Mutating a minibinder against archaeal prefoldin subunit beta

The binder covers a long strip of archaeal prefoldin subunit beta, made up of the N-terminal tail and two helices on which methionines and leucines lie among charged and polar side chains.

Target sequence: MKMPDQNKLQEMQILEQNLQNILMQKQTFQIELKETQSALDEIEKSGDEVFKIVGQLMVKSDKESVDKELKKKKELLELRMKTLDKQEKSLSEKLESIREEIMGSADSSRASKQSKSSTQSKNKDKNKEKK

Starting binder, 77 residues: SDIEIIRVLLRIVIIIARREAEERGDRDAEARLAELRGRIDDIRNDGELRDFMRELLEVLPPNSSNYRLVRRILDAV

The two are predicted to dock like this:
Amino acid sequence: MKMPDQNKLQEMQILEQNLQNILMQKQTFQIELKETQSALDEIEKSGDEVFKIVGQLMVKSDKESVDKELKKKKELLELRMKTLDKQEKSLSEKLESIREEIMGSADSSRASKQSKSSTQSKNKDKNKEKK
Amino acid sequence: SDIEIIRVLLRIVIIIARREAEERGDRDAEARLAELRGRIDDIRNDGELRDFMRELLEVLPPNSSNYRLVRRILDAV
């Protein structure tokens, strides 16, 4: 089994930190997205007027205006989640590469020759049947 | 040195395993992995490292890539 060297250790530490940060951010945005969707669902049940919190004040607001604001917030959150998904996928690919280095060195398989000559020779050989 | 490298590897395994346990709804695995995460920085020697990895293997799905990695490291330590 081959253990990573010092340069690989630093790469792994950065990977660990980045992955944890991305997962924490995704959790935060998932909570905000759930709250935003819940608010949209409640507005659909309410009358024409709603209340929204501005600082420490509860302000009477127009239902259609708040609905539009929440839909824009939902779209922004979805876009941020999509960006985090891409970053997580990139980090997962790096982790897979590190795992393959560790598991591959323990495979006991020697450097196998990767020379694959794919010569297609077409032989028009007529196999005759004999009676 | 080798303990530091293995500690980082195990932290990454735990981060991924916690997400996988959360996705499948396995609350017991989440709790055990969180407890293991809290202890990993206290490991000081090879004996404690082996004990830690044995505990981790009890939580990881036996057919997972993470299980095979931790098993391989344990066998080498």

The binder meets this surface with helices 1 and 4. All structures and changes in binding described here are computed, not measured. Each trial mutates the reference, the best design so far, and is compared with it.

Trial 1. Binder Arg11, in helix 1, forms a salt bridge with target Glu16. True or false: Arg11Glu weakens binding? Prediction: True, by a wide margin. The variant cannot be placed reliably on the target. Reversing the charge probably turns attraction to Glu16 into repulsion, and Arg11 stays.

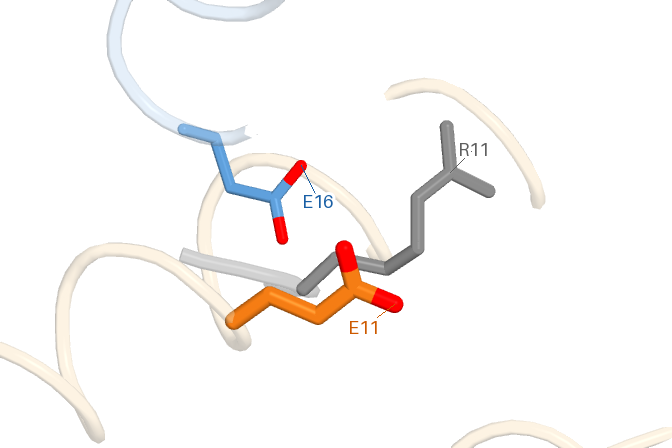
Arg11Glu beside target Glu16, with the old side chain gray, the new one orange and the target's residues blue. Throughout, dashed lines are the polar contacts of just the one model drawn; only those that persist from model to model count as bonds in the text.

Trial 2. Binder Ile5, early in helix 1, rests against target Pro4 and Leu9. Does Ile5Phe help or hurt? Prediction: Neither. The ring keeps both contacts and also reaches target Met12, but extra hydrophobic bulk seems to earn nothing here. The reference is unchanged.

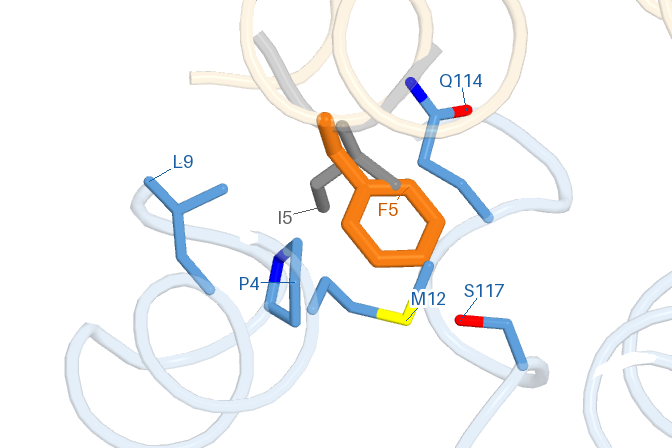
Ile5Phe with target Pro4, Leu9 and Met12, the old binder overlaid on the new pose.

Trial 3. Binder Arg19, in helix 1, touches target Leu23 and pairs with Glu88, close to the positive Lys26. Binder Glu4 (helix 1) and Arg37 (helix 2) graze target Leu9 and Glu16, respectively. Gain, loss or no change from Glu4Asp, Arg19Lys and Arg37His? Prediction: Loss. The binding geometry becomes uncertain, and no single mutation can be blamed. None is kept.

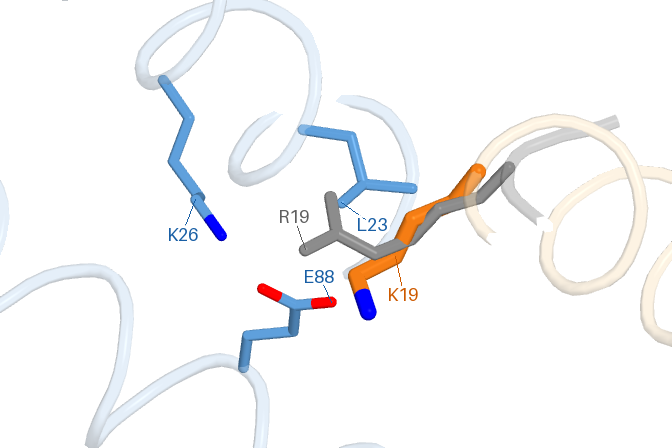
Arg19Lys with target Leu23, Lys26 and Glu88.

Trial 4. Binder Leu69, in helix 4, lies against target Arg99 and Met103. State whether Leu69Tyr is favourable or unfavourable for binding. Prediction: Neither; it looks neutral. Tyrosine keeps Arg99 but loses Met103, while binder Ile5 picks up target Met3. These changes may offset each other, and Leu69 stays.

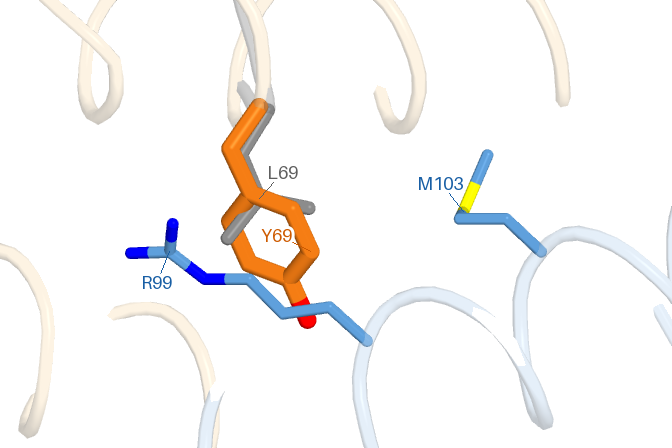
Leu69Tyr with target Arg99 and Met103, the old binder overlaid on the new pose.

Trial 5. Binder Ile15, in helix 1, contacts target Leu19 and Gln20. In helix 4, Arg72 touches target Met103 and Ala106 and hydrogen-bonds to the Met103 backbone, while binder Ala76 brushes target Met1. True or false: Ile15Arg, Arg72Ala and Ala76Tyr together weaken binding? Prediction: True. The binder shifts. Its Arg15 touches target Leu19, hydrogen-bonds to Gln20 and forms a salt bridge with Glu16, which binder Arg11 loses. Ala72 gives up the arginine's contacts, and Tyr76 meets target Met3. The new interactions apparently fail to repay those lost, and the set is dropped.

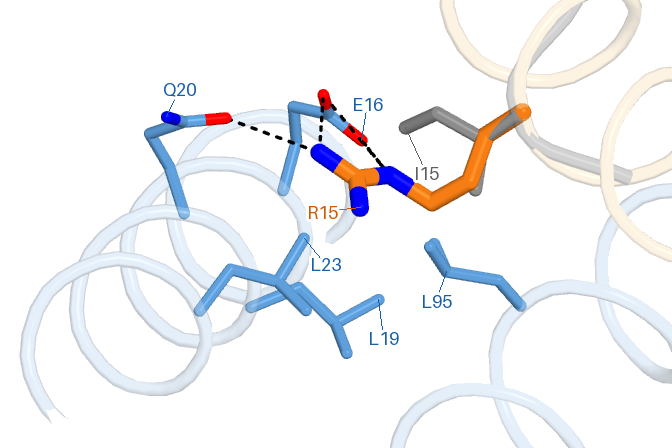
Ile15Arg with target Glu16, Leu19 and Gln20, the old binder overlaid on the new pose.

Trial 6. Binder Arg37 makes only glancing contact with target Glu16. Does Arg37Met help or hurt? Prediction: Hurts. No dependable bound arrangement emerges, and so faint a contact hardly explains the loss. The positive charge may complement Glu16 from a distance or support the binder's fold. Arg37 stays.

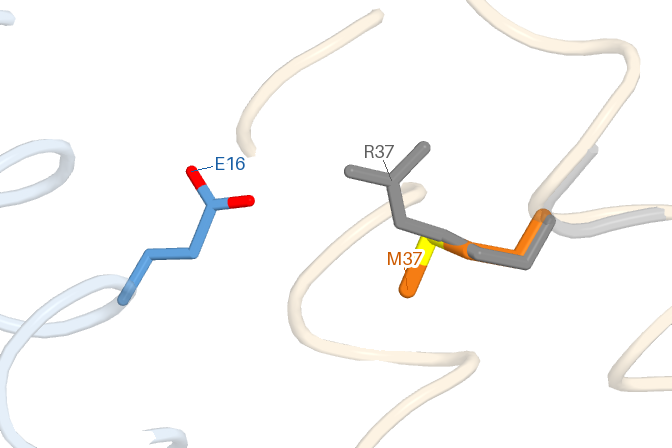
Arg37Met near target Glu16, the variant overlaid on the earlier design's pose.

Trial 7. Binder Ile15 sits against target Leu19 and Gln20, binder Arg19 against Leu23 and Glu88, and binder Arg72 against Met103 and Ala106. Gain, loss or no change from Ile15Phe, Arg19His and Arg72His? Prediction: Loss, and a large one. Without a trustworthy model of the complex, the effect of added bulk cannot be separated from that of replacing the arginines. The reference stands.

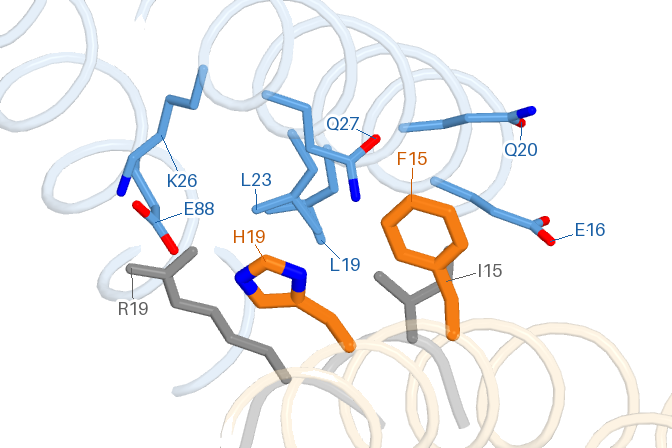
Ile15Phe and Arg19His with target Leu19, Gln20, Leu23, Lys26 and Glu88.

Trial 8. Binder Arg72 donates a hydrogen bond to the backbone of target Met103. State whether Arg72Gln alone is favourable or unfavourable. Prediction: Unfavourable. Where the variant sits is unclear. Glutamine can also donate hydrogen bonds, so arginine's reach or charge is probably what matters. Arg72 stays.

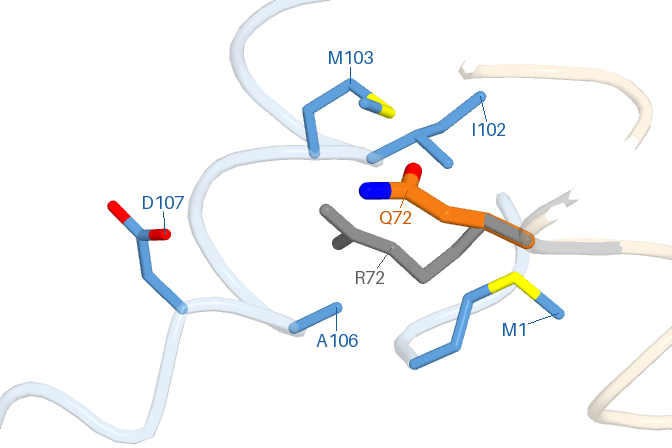
Arg72Gln with target Met103, Ala106 and Asp107, the variant overlaid on the earlier design's pose.

Trial 9. Binder Ile12, midway along helix 1, nestles among target Met12, Leu15, Glu16 and Leu95. Binder Ile5 touches target Pro4 and Leu9, and binder Arg72 holds target Met103. True or false: Ile5Leu, Ile12Glu and Arg72Met together weaken binding? Prediction: True, severely. The complex is poorly defined. Burying a carboxylate among hydrophobic residues and beside Glu16 is a plausible cause, though losing Arg72 may contribute. All three are discarded.

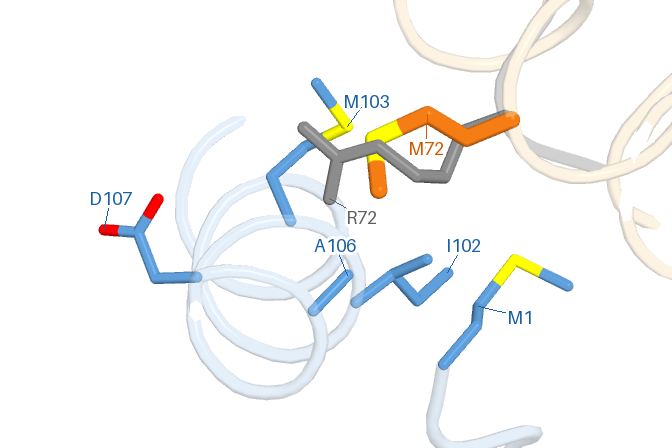
Arg72Met with target Met103, Ala106 and Asp107, the variant overlaid on the earlier design's pose.

Trial 10. Binder Arg19 touches target Leu23 and forms a salt bridge with Glu88, with Lys26 nearby. Does Arg19Phe help or hurt? Prediction: Helps greatly. The ring lies against target Leu23, Lys26 and Gln27. Covering leucine and the hydrocarbon part of lysine, while removing a repulsion between positive charges, seems to outweigh the lost salt bridge. This variant becomes the reference.

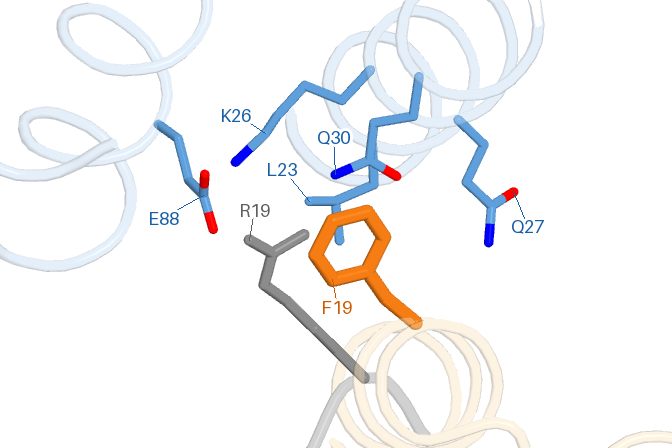
Arg19Phe with target Leu23, Lys26, Gln27 and Glu88.

Trial 11. Binder Leu69 now contacts target Arg99 and Ile102. Gain, loss or no change from Leu69Phe? Prediction: Loss. The ring keeps both and adds target Met103. Elsewhere, binder Ile12 gains target Met12, binder Phe19 trades target Gln27 for Glu88, and binder Ser65 loses target Arg99. These mixed changes do not clearly explain the result. Leu69 stays.

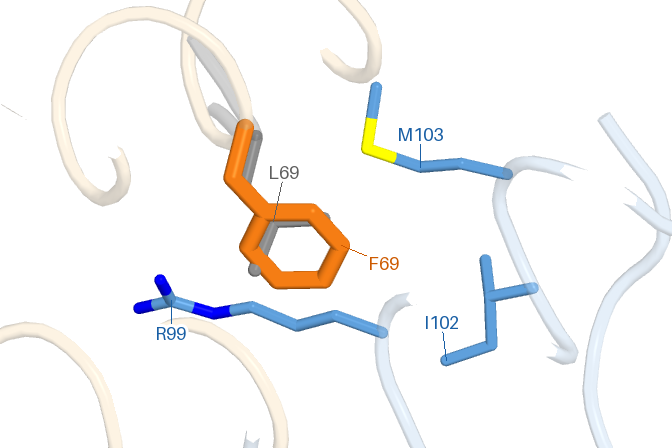
Leu69Phe with target Arg99, Ile102 and Met103.

Trial 12. Binder Glu22, late in helix 1, only just reaches target Gln27. State whether Glu22Trp is favourable or unfavourable. Prediction: Favourable. The indole spreads over target Gln27, Gln30 and Ile31, and binder Arg72 gains a salt bridge with target Asp107. The broad ring probably extends the interface over surface that glutamate leaves exposed. Trp22 joins Phe19 in the reference.

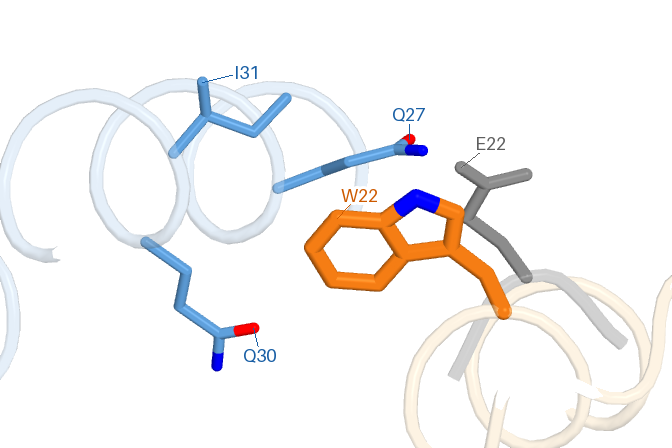
Glu22Trp with target Gln27, Gln30 and Ile31.

Trial 13. Binder Asp2, at the start of helix 1, skims target Met1 and Met3. Binder Ile5 now touches target Pro4 and Met12, and binder Leu69 touches target Arg99. True or false: Asp2Leu, Ile5Ala and Leu69Phe together weaken binding? Prediction: False; stronger binding is expected. Leu2 settles on target Met3, Ala5 keeps only Pro4, and Phe69 covers Arg99 and Met103. Leucine may suit the methionine-rich tail better than aspartate, but no mutation can be credited individually, and Leu69Phe alone is unfavourable in trial 11. All three enter the reference.

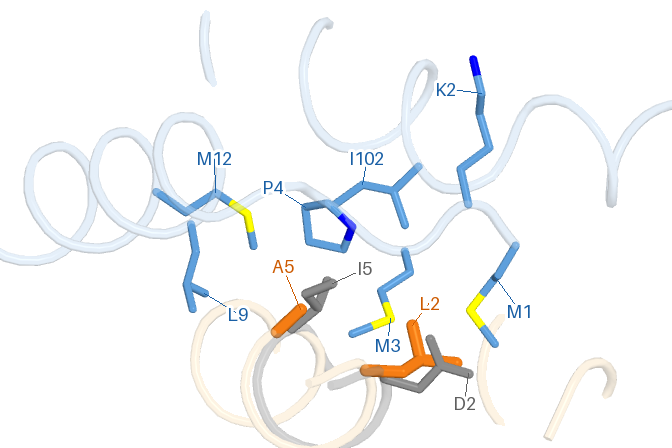
Ile5Ala and Asp2Leu with target Met1, Met3, Pro4 and Met12.

Trial 14. Binder Ile15 touches target Gln20, while binder Phe19 and Trp22 cover the target helix from Leu23 to Ile31. Do Ile15Met, Phe19Arg and Trp22Ala together help or hurt? Prediction: They hurt. Met15 reaches target Glu16, Leu19, Gln20 and Leu23, but Arg19 again faces the like charge of Lys26. Ala22 makes no lasting contact, and binder Glu23 loses its hydrogen bond to target Gln30. Removing the rings is the likely cost, consistent with trials 10 and 12. The reference stands.

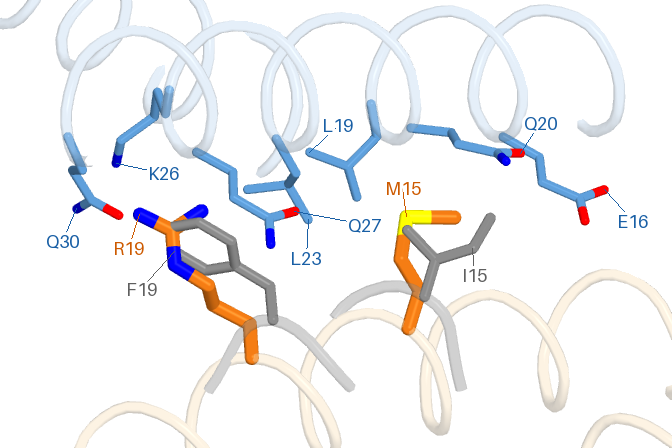
Ile15Met and Phe19Arg with target Glu16, Leu19, Gln20, Leu23 and Lys26.

Trial 15. Binder Ala76, at the end of helix 4, now rests on target Met1. Gain, loss or no change from Ala76Ser? Prediction: No change. Serine lightly brushes target Met1 and Met103, suggesting that this edge tolerates either small residue. Ala76 stays.

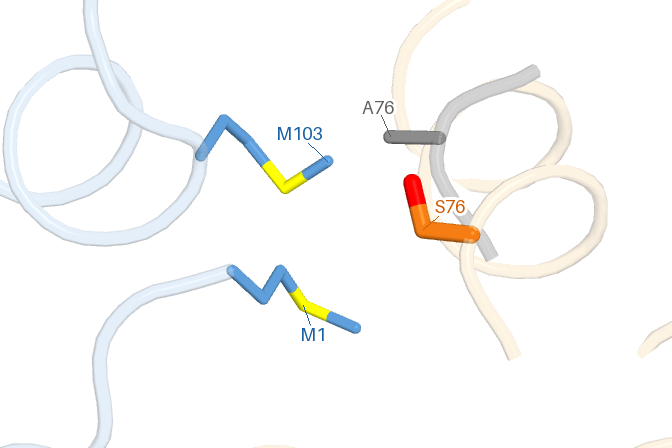
Ala76Ser with target Met1 and Met103.

Trial 16. Binder Ile6, in helix 1, contacts target Met1. State whether Ile6Met is favourable or unfavourable. Prediction: Neither; modelled binding barely shifts. Met6 finds no stable partner, while binder Ser65 gains a hydrogen bond to target Glu96. The lost contact may be minor or compensated, and Ile6 stays.

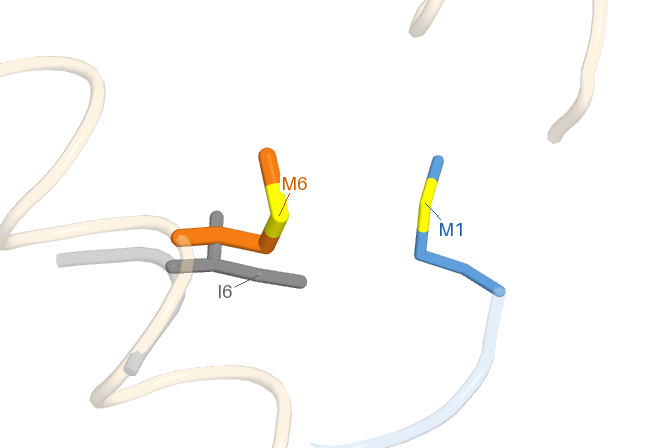
Ile6Met beside target Met1.

The best design is the reference from trial 13, carrying Asp2Leu, Ile5Ala, Arg19Phe, Glu22Trp and Leu69Phe. Its interface is modelled with confidence, and it is predicted to bind far better than the starting binder.

Final sequence: SLIEAIRVLLRIVIIIARFEAWERGDRDAEARLAELRGRIDDIRNDGELRDFMRELLEVLPPNSSNYRFVRRILDAV

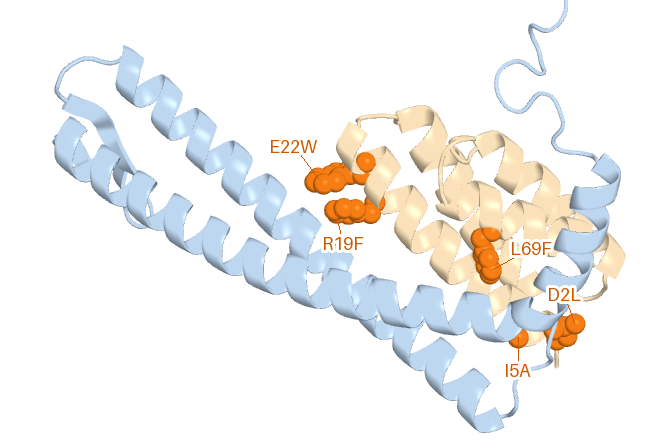
The final complex, with the target pale blue, the binder pale orange and side chains that differ from the start as orange spheres.

Against this target, the predictions favour a largely hydrophobic face on binder helix 1. The clearest gains come from aromatic side chains at positions 19 and 22, covering target Leu23, Lys26, Gln27, Gln30 and Ile31. Binder Val8, Leu9, Ile12 and Ile15 form the aliphatic middle of the interface, although none is tested alone. Binder Leu2 and Ala5 at the target's tail, and Phe69 against target Arg99 and Met103, are supported only as a set.

The predictions also favour arginine at binder position 11, paired with target Glu16, at position 37 nearby, and at position 72, which in the final model touches target Met103 and forms salt bridges with Glu100 and Asp107. They argue against replacing these arginines, against negative charge at position 11 and probably 12, and against positive charge at position 19 beside target Lys26. Extra bulk at position 5 and modest swaps at positions 6 and 76 bring no expected benefit.